# Mutating a minibinder against prefoldin subunit 5

The target was prefoldin subunit 5 from Porphyridiaceae.

Target sequence: MASPDPGSISLGSLSIEQLQQLRQAGQQELEFLNQSVAQLQNAVDRLQSSRSCAMEYSNLQQDNPLMVPLTSSIYVEGVVKNDQILLVDLGTGYFAERTPEQAAEYFKRRVVTVKEQIEKASSALSQKRQHVEAVTIVLQRKVALSAQQS

Starting minibinder sequence: MLVEVEVKSRRSARRLLRELKAAVEEYRREGLPVFARKGRDVLTLYLSDGGLFPLAIEFRFPDPADVDEVFGELEPDVVERDSGVVKAVRAR

Modelled complex:
Amino acid sequence: MASPDPGSISLGSLSIEQLQQLRQAGQQELEFLNQSVAQLQNAVDRLQSSRSCAMEYSNLQQDNPLMVPLTSSIYVEGVVKNDQILLVDLGTGYFAERTPEQAAEYFKRRVVTVKEQIEKASSALSQKRQHVEAVTIVLQRKVALSAQQS
Amino acid sequence: MLVEVEVKSRRSARRLLRELKAAVEEYRREGLPVFARKGRDVLTLYLSDGGLFPLAIEFRFPDPADVDEVFGELEPDVVERDSGVVKAVRAR
């Protein structure tokens, strides 16, 4: 006989093993969503740092010496130049040449877009947390009842 | 940010080439592109900072032939200009 609940089965009707599997799957999804939000927040931080760097680049004194890392272990000695063109990734393999001011404006707009994505991911994370909590509560009750009846 | 590195001699250019090859190998091992643009006496590298290229390093050589040699041996991903939009072109 089909369940009366639209699109779901009552948690109370599931076995302890089924509830454990559901909790484990939910916890894995929570970890994925947490990692996704963290990655998006890191992207916002990088975009804001890049915006700040672009805005301050024209303020750097010419001929400032700098040790530039090519990698974590390889450095070259160079000097800062005032006449700068940045490459800004537009996606799909295309890059735009931008002045520092234009790049800062682009990064500003991208921060807005990524923050909207963070908001959506955070909402999904909150909903999944509530679901996993509900499963956990039902599982704990069922385990407790099973121990009393054995 | 744009940083200029002056390459003062052919010996310095050969040393730089070895260091750049090691850097490119490290980037490619991590799946990160290394983009470059070749000028007459200048080689410009664009290094990733998590998916953006806020740092460009301009290597100025006293001999344009050294630019051609370094660029050819690095085999970087190429940056080409097209009407104010630059297109990345994979070398391999």

Every structure and binding outcome described here was predicted by computation rather than measured.

## K to P at position 87

The starting design served as the first baseline for comparison. Its K87, in the binder's last strand, lay against target Y94, and the first mutation changed this residue from K to P.

The mutant was predicted to bind about as tightly as the baseline, so K87 was retained. The proline only grazed target G93 and Y94. Since shortening the side chain and removing its charge made little difference, the lysine's contact with Y94 probably contributed little.

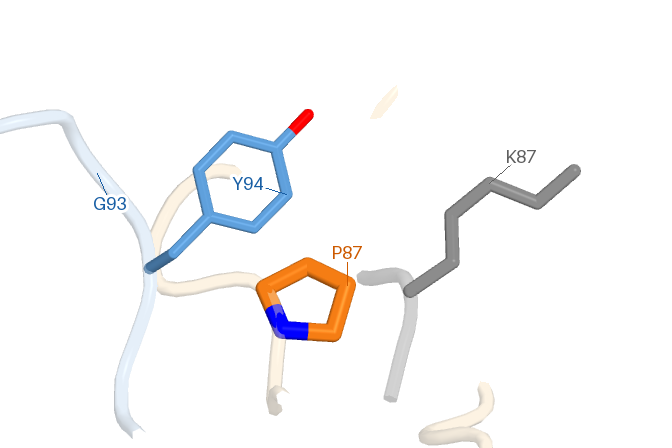
K to P at position 87 near target G93 and Y94, with the old binder laid onto the new pose, the old side chain in gray, the new one in orange and target residues in blue. Each close-up shows one of several predicted models, with close polar atoms joined by dashes; the text goes by what most predictions agree on, which may be fewer bonds.

## G to N at position 51 and V to Y at position 86

This mutant combined G to N at position 51 with V to Y at position 86. Binder G51, in a loop, had only skimmed target D89. Binder V86, in the last strand, rested against target L87 and E97 and made a backbone hydrogen bond with F95.

The double mutant was predicted to bind more tightly and became the baseline. Y86 kept the valine's contacts, added packing against target F95 and formed a hydrogen bond to E97, while N51 brushed target R46, S50 and F107. At the binder's N terminus, M1 gained contact with target L60, and L2 gained a backbone hydrogen bond with N82.

Tyrosine plausibly suited this mixed surface, because its ring can cover nonpolar side chains while its hydroxyl can engage a carboxylate. Neither mutation was tested alone, however, so the gain belonged to the pair.

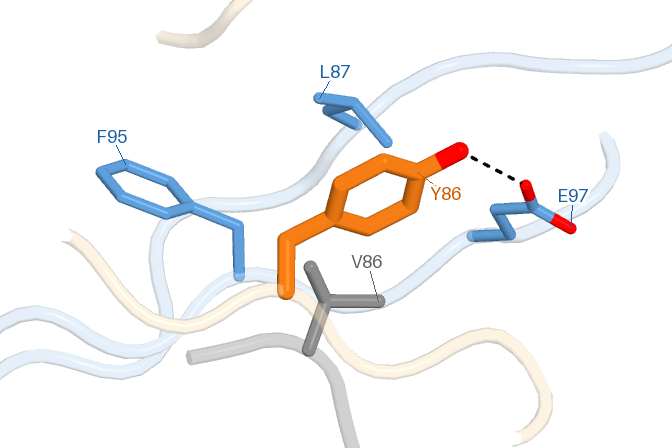
V to Y at position 86, with target L87, F95 and E97.

## L to R at position 2

In the binder's first strand, L2 lay against target K81 and made backbone hydrogen bonds with K81 and N82. It was changed from L to R.

Tighter binding was predicted, and R2 was carried into the new baseline. The arginine kept the packing and backbone bond with K81 and formed a salt bridge with target D83. The bond to N82 disappeared, as did a contact between binder V3 and target V79. A long, positive side chain reaching an acidic loop residue may have helped in this particular baseline, although that would not make the charge a general requirement.

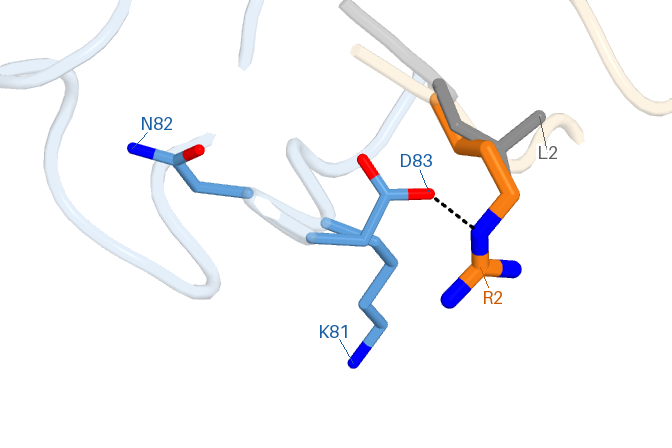
L to R at position 2, with target K81, N82 and D83.

## E to Q at position 4 and V to P at position 5

Two neighbors in the first strand were mutated together: E to Q at position 4 and V to P at position 5. Binder E4 had made a backbone hydrogen bond with target V79 and leaned on K81, while V5 had contacted target V76.

The pair was predicted to bind more weakly, and both mutations were discarded. Q4 still touched K81 but lacked the bond to V79, and P5 made only glancing contact with target E77 and G78. Contacts shifted farther away too: binder F35 moved from target F95 to L87, and binder Y46 lost L87.

Proline has no amide hydrogen and restricts the backbone, so it may have distorted the pairing between binder and target strands. Its effect could not be separated from that of Q4.

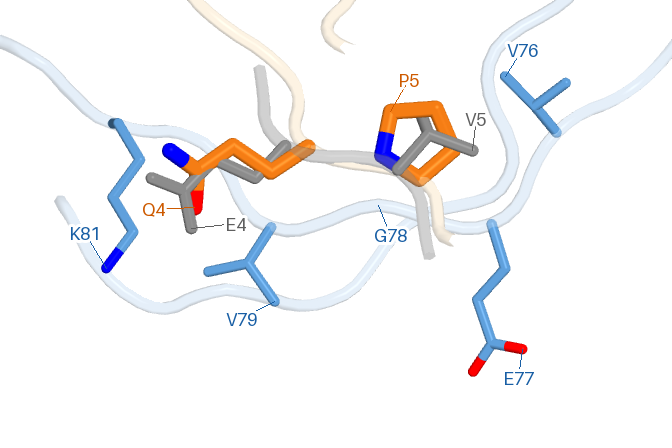
E to Q at position 4 and V to P at position 5, with target V76, E77, G78, V79 and K81.

## S to D at position 83

Binder S83 sat in a loop and had no persistent contact with the target. The mutation here was S to D.

Predicted binding was essentially unchanged, and the baseline kept its serine. The aspartate also stayed clear of the target, so its added charge presumably had no partner to attract or repel.

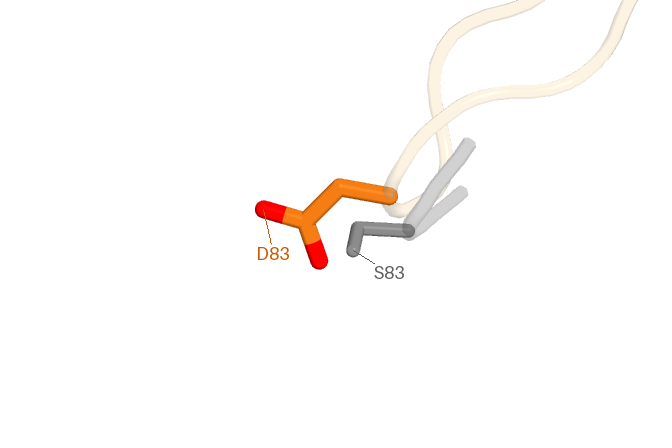
S to D at position 83, with no target residue near enough to be drawn.

## E to W at position 26

On the binder's first helix, E26 rested against T71 in a target loop. This mutant replaced it with a much larger residue, E to W.

The mutant was predicted to bind about as well as the baseline and was not kept. W26 still contacted only T71. Elsewhere, binder Y27 gained target L70, and a backbone hydrogen bond to target D89 passed from binder N51 to L52, with N51 also losing its contacts with S50 and F107. The large ring apparently found no pocket to fill.

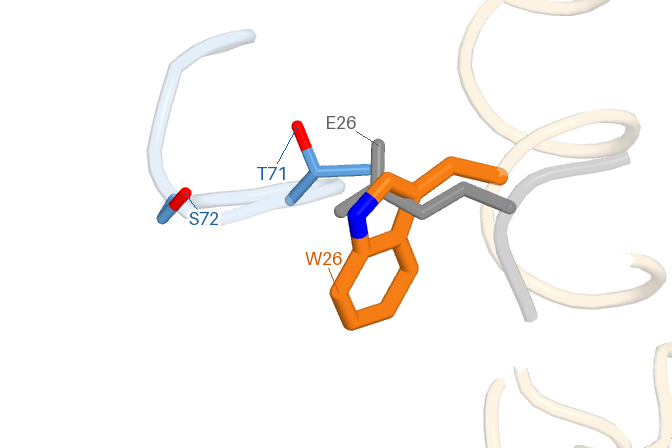
E to W at position 26, with target T71 and S72.

## F to I at position 53

Binder loop residue F53 lay against the target strand residues L87 and F95 and made a backbone hydrogen bond with L87. It was changed from F to I.

This mutant was predicted to bind far more tightly, and it became the baseline. I53 occupied a different site, among target C53, A54, Y57 and F107 from the helices and L86 from a strand, while binder P54 covered L87 and F95. Binder L52 gained a hydrogen bond from its backbone to target S50, N51 traded its hydrogen bond to S50 for packing, and L20 gained target L70. Binder L47 lost L70, and the salt bridge between R2 and target D83 disappeared.

The compact, branched isoleucine probably fitted a largely hydrophobic pocket that the flat phenyl ring had not entered. The loop seemed to reseat around it, so a smaller side chain ended up engaging more of the target.

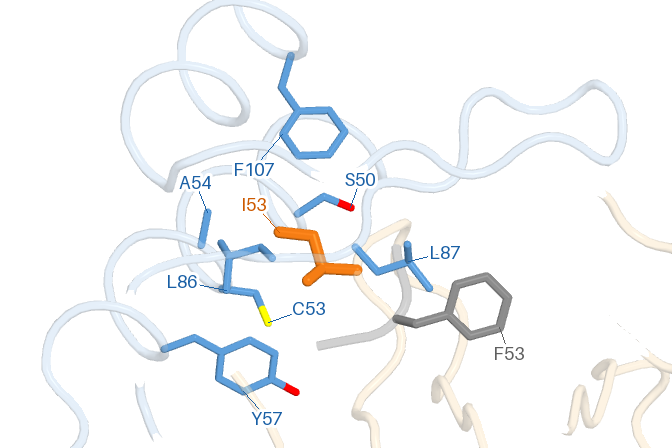
F to I at position 53, with target S50, C53, A54, Y57, L86, L87 and F107.

## R to N at position 2 and A to I at position 88

The next mutant paired R to N at position 2 with A to I at position 88. Binder R2 had packing contact and a backbone hydrogen bond with target K81. Binder A88, in the last strand, had the same kinds of contact with target G93.

Weaker binding was predicted, so the baseline stood. Both new residues preserved those interactions, and I88 also reached target F95. Binder Y27 and L47 gained contacts with target T71 and L70, respectively, but binder I53 lost target C53 and binder L55 lost V68.

The local contacts did not explain the decline. Extra bulk at position 88 might have shifted the binder and loosened I53 in its pocket, but neither mutation was examined alone.

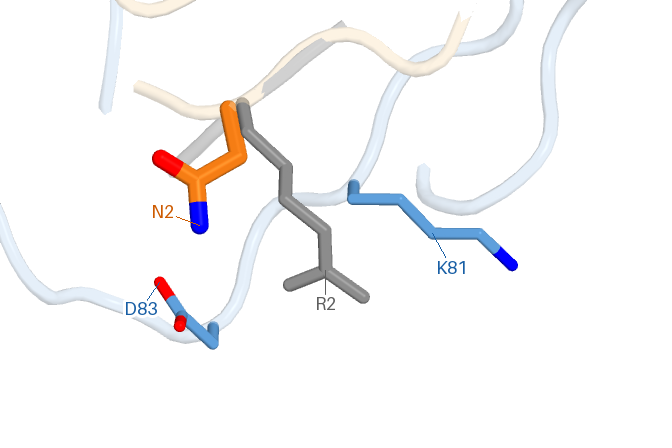
R to N at position 2, with target K81 and D83.

## N to V at position 51

Binder N51 now lay against S50 on a target helix. The mutation N to V exchanged its polar amide for a branched, nonpolar group.

The prediction showed no appreciable change in binding, and N51 stayed. V51 touched target S49 as well as S50. These small polar residues probably offered little hydrophobic surface to reward a valine, and the amide appeared dispensable in this baseline.

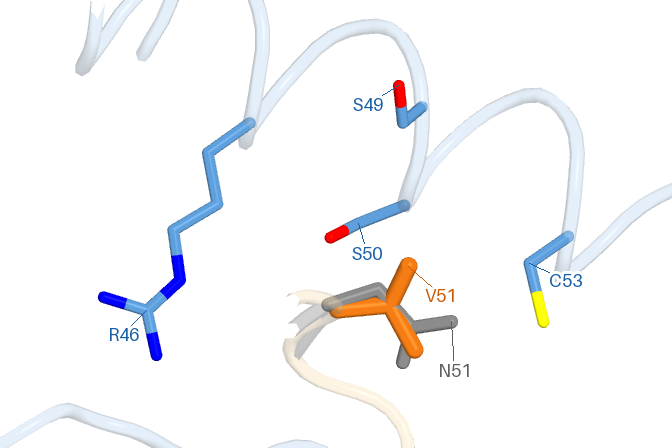
N to V at position 51, with target R46, S49, S50 and C53.

## R to L at position 2 and K to E at position 8

This mutant restored the starting residue with R to L at position 2 and reversed a charge with K to E at position 8. Binder R2 had contacted target K81 through packing and a backbone hydrogen bond, whereas K8, in a loop, had no lasting target contact.

Together they were predicted to leave binding about the same, and neither was adopted. L2 kept both interactions with K81, and E8 remained away from the target. The arginine's earlier advantage may have faded once its salt bridge was lost in the I53 baseline, although an offsetting effect of E8 could not be excluded.

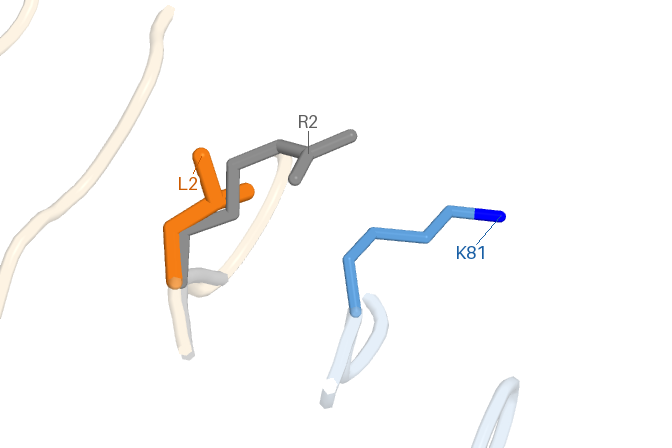
R to L at position 2, with target K81.

## F to L at position 35

F35, in the binder's second strand, sat against target F95. It was changed from F to L.

The leucine mutant was predicted to bind with similar strength, leaving F35 in place. L35 maintained the contact with F95, which suggested that a nonpolar side chain was sufficient here and that an aromatic ring offered no special advantage.

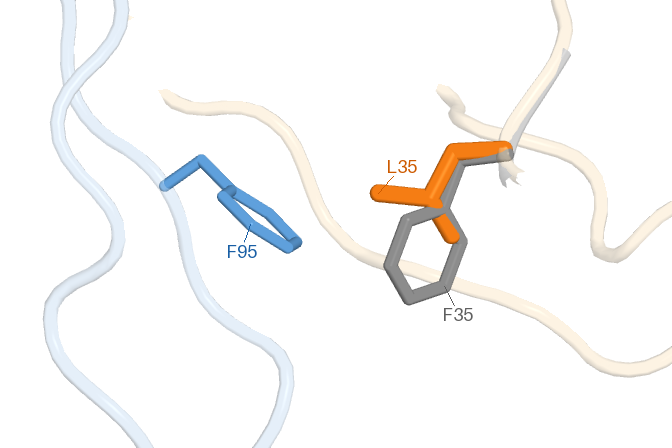
F to L at position 35, with target F95.

## M to S at position 1 and V to S at position 5

Serine was introduced twice, as M to S at position 1 and V to S at position 5. Binder M1 had nestled against target Y57, L60 and N82, with its backbone hydrogen-bonded to D83 and I85. Binder V5 only lightly touched target V76, E77 and G78 in this baseline.

Binding was predicted to be about as tight as before, and the mutations were not carried forward. S1 gave up the methionine's packing but kept its backbone bonds and added a hydrogen bond to N82, while S5 bonded to the backbone of target E77. Elsewhere, binder F35, Y46 and L47 gained contacts, and L20, N51 and L52 lost some. New polar interactions may have balanced the lost packing, or the retained backbone bonds may simply have mattered more.

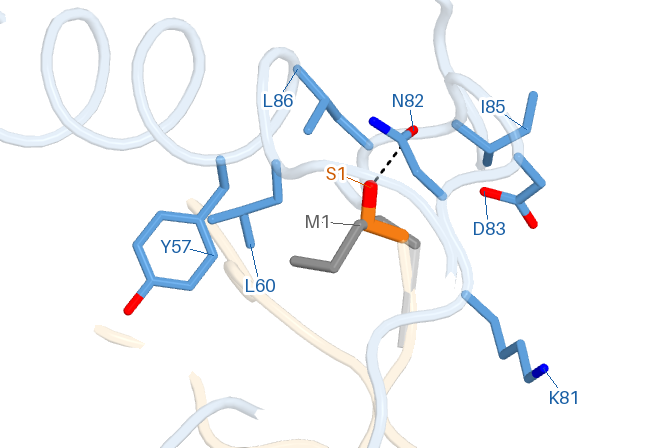
M to S at position 1, with target Y57, L60, K81, N82, D83, I85 and L86.

## R to T at position 2

Binder R2, with its packing and backbone hydrogen bond to target K81, was now mutated alone, from R to T.

Predicted binding hardly moved, so the arginine remained. T2 lost the packing but kept the backbone bond, which was probably the important interaction at this position in the I53 baseline. This tolerance also cast suspicion on I88 in the earlier N2 and I88 mutant, without establishing it as the cause.

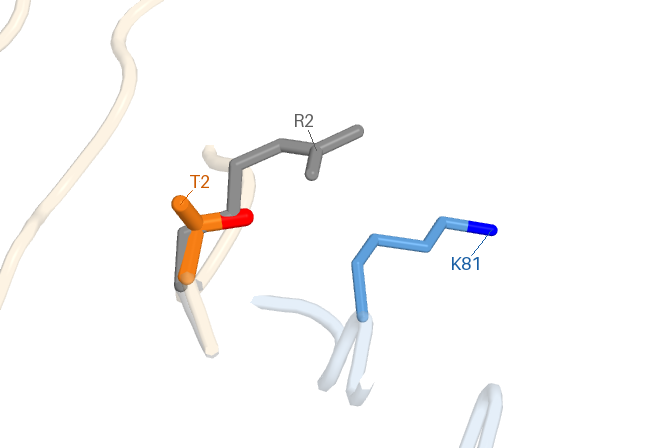
R to T at position 2, with target K81.

## E to Y at position 26

Binder E26 still rested on target T71 when it was changed from E to Y.

The mutant was predicted to bind neither more tightly nor more weakly to any clear degree, and it was set aside. Y26 contacted T71, while binder L47 replaced L20 against target L70. Like tryptophan before it, tyrosine found no additional partner, suggesting that this site did not reward aromatic bulk.

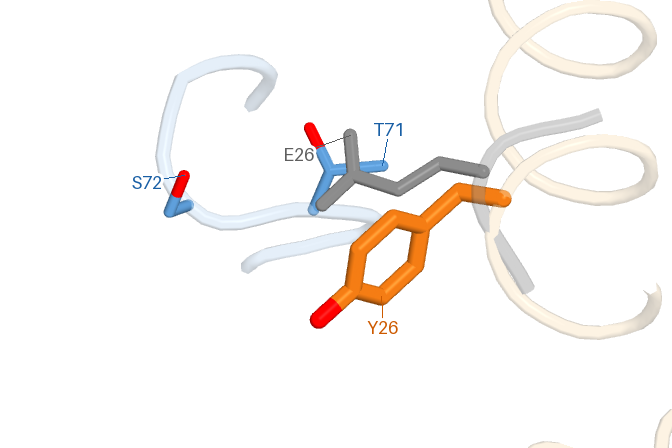
E to Y at position 26, with target T71 and S72.

## E to I at position 4

Binder E4 made a backbone hydrogen bond with target V79 and lay alongside K81. This time it was changed alone, from E to I.

Comparable binding was predicted, and the baseline kept E4. The isoleucine preserved both interactions, so a negative charge beside K81 appeared unnecessary. The result fitted the idea that proline and the lost strand pairing had harmed the Q4 and P5 mutant, although Q4 itself was never isolated.

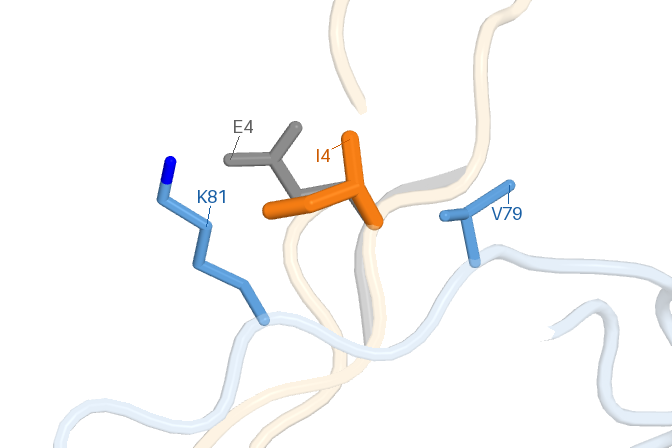
E to I at position 4, with target V79 and K81.

## The best design

The best design was the baseline established by F to I at position 53. It also carried L to R at position 2, G to N at position 51 and V to Y at position 86. It was predicted to bind far more tightly than the starting design, and its interface was modelled with confidence.

Final sequence: MRVEVEVKSRRSARRLLRELKAAVEEYRREGLPVFARKGRDVLTLYLSDGNLIPLAIEFRFPDPADVDEVFGELEPDVVERDSGVYKAVRAR

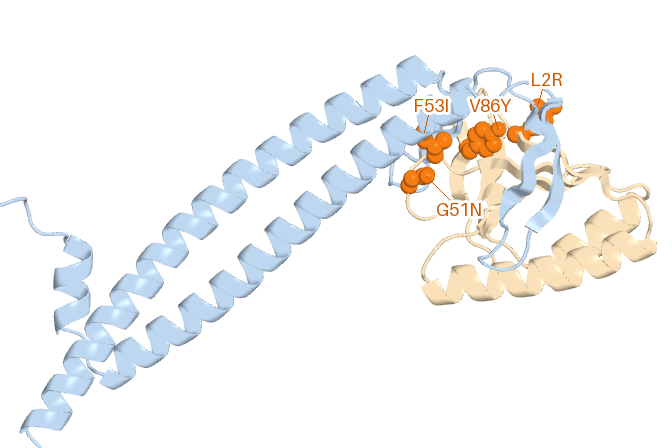
The whole final complex, with the target in pale blue, the binder in pale orange and the side chains that differ from the start as orange spheres.

## What the predictions favored

The predictions favored a binder that paired its backbone with the target's strands in two places. Binder positions 1, 2 and 4 bonded along target V79 to I85, and positions 84, 86 and 88 along target G93 to E97. Side chains at positions 1, 2 and 4 were largely interchangeable in the best design as long as those bonds survived.

The clearest side-chain preference was for isoleucine over phenylalanine at binder position 53, in the pocket formed by target C53, A54, Y57, L86 and F107. Tyrosine at position 86, covering target L87 and F95 and bonding to E97, was favored in combination with N51. Nonpolar residues supported these sites: binder F35, P54 and V79 against target F95, and binder V3, L55 and I57 against target V68. Of these, only position 35 was varied, and leucine served equally well.

Aromatic bulk at position 26 and charge changes at the noncontacting positions 8 and 83 brought no predicted benefit. The changes to avoid were proline at position 5, within the pairing strand, and a bulky replacement for the small A88 beside target G93, though each warning rested on a double mutant.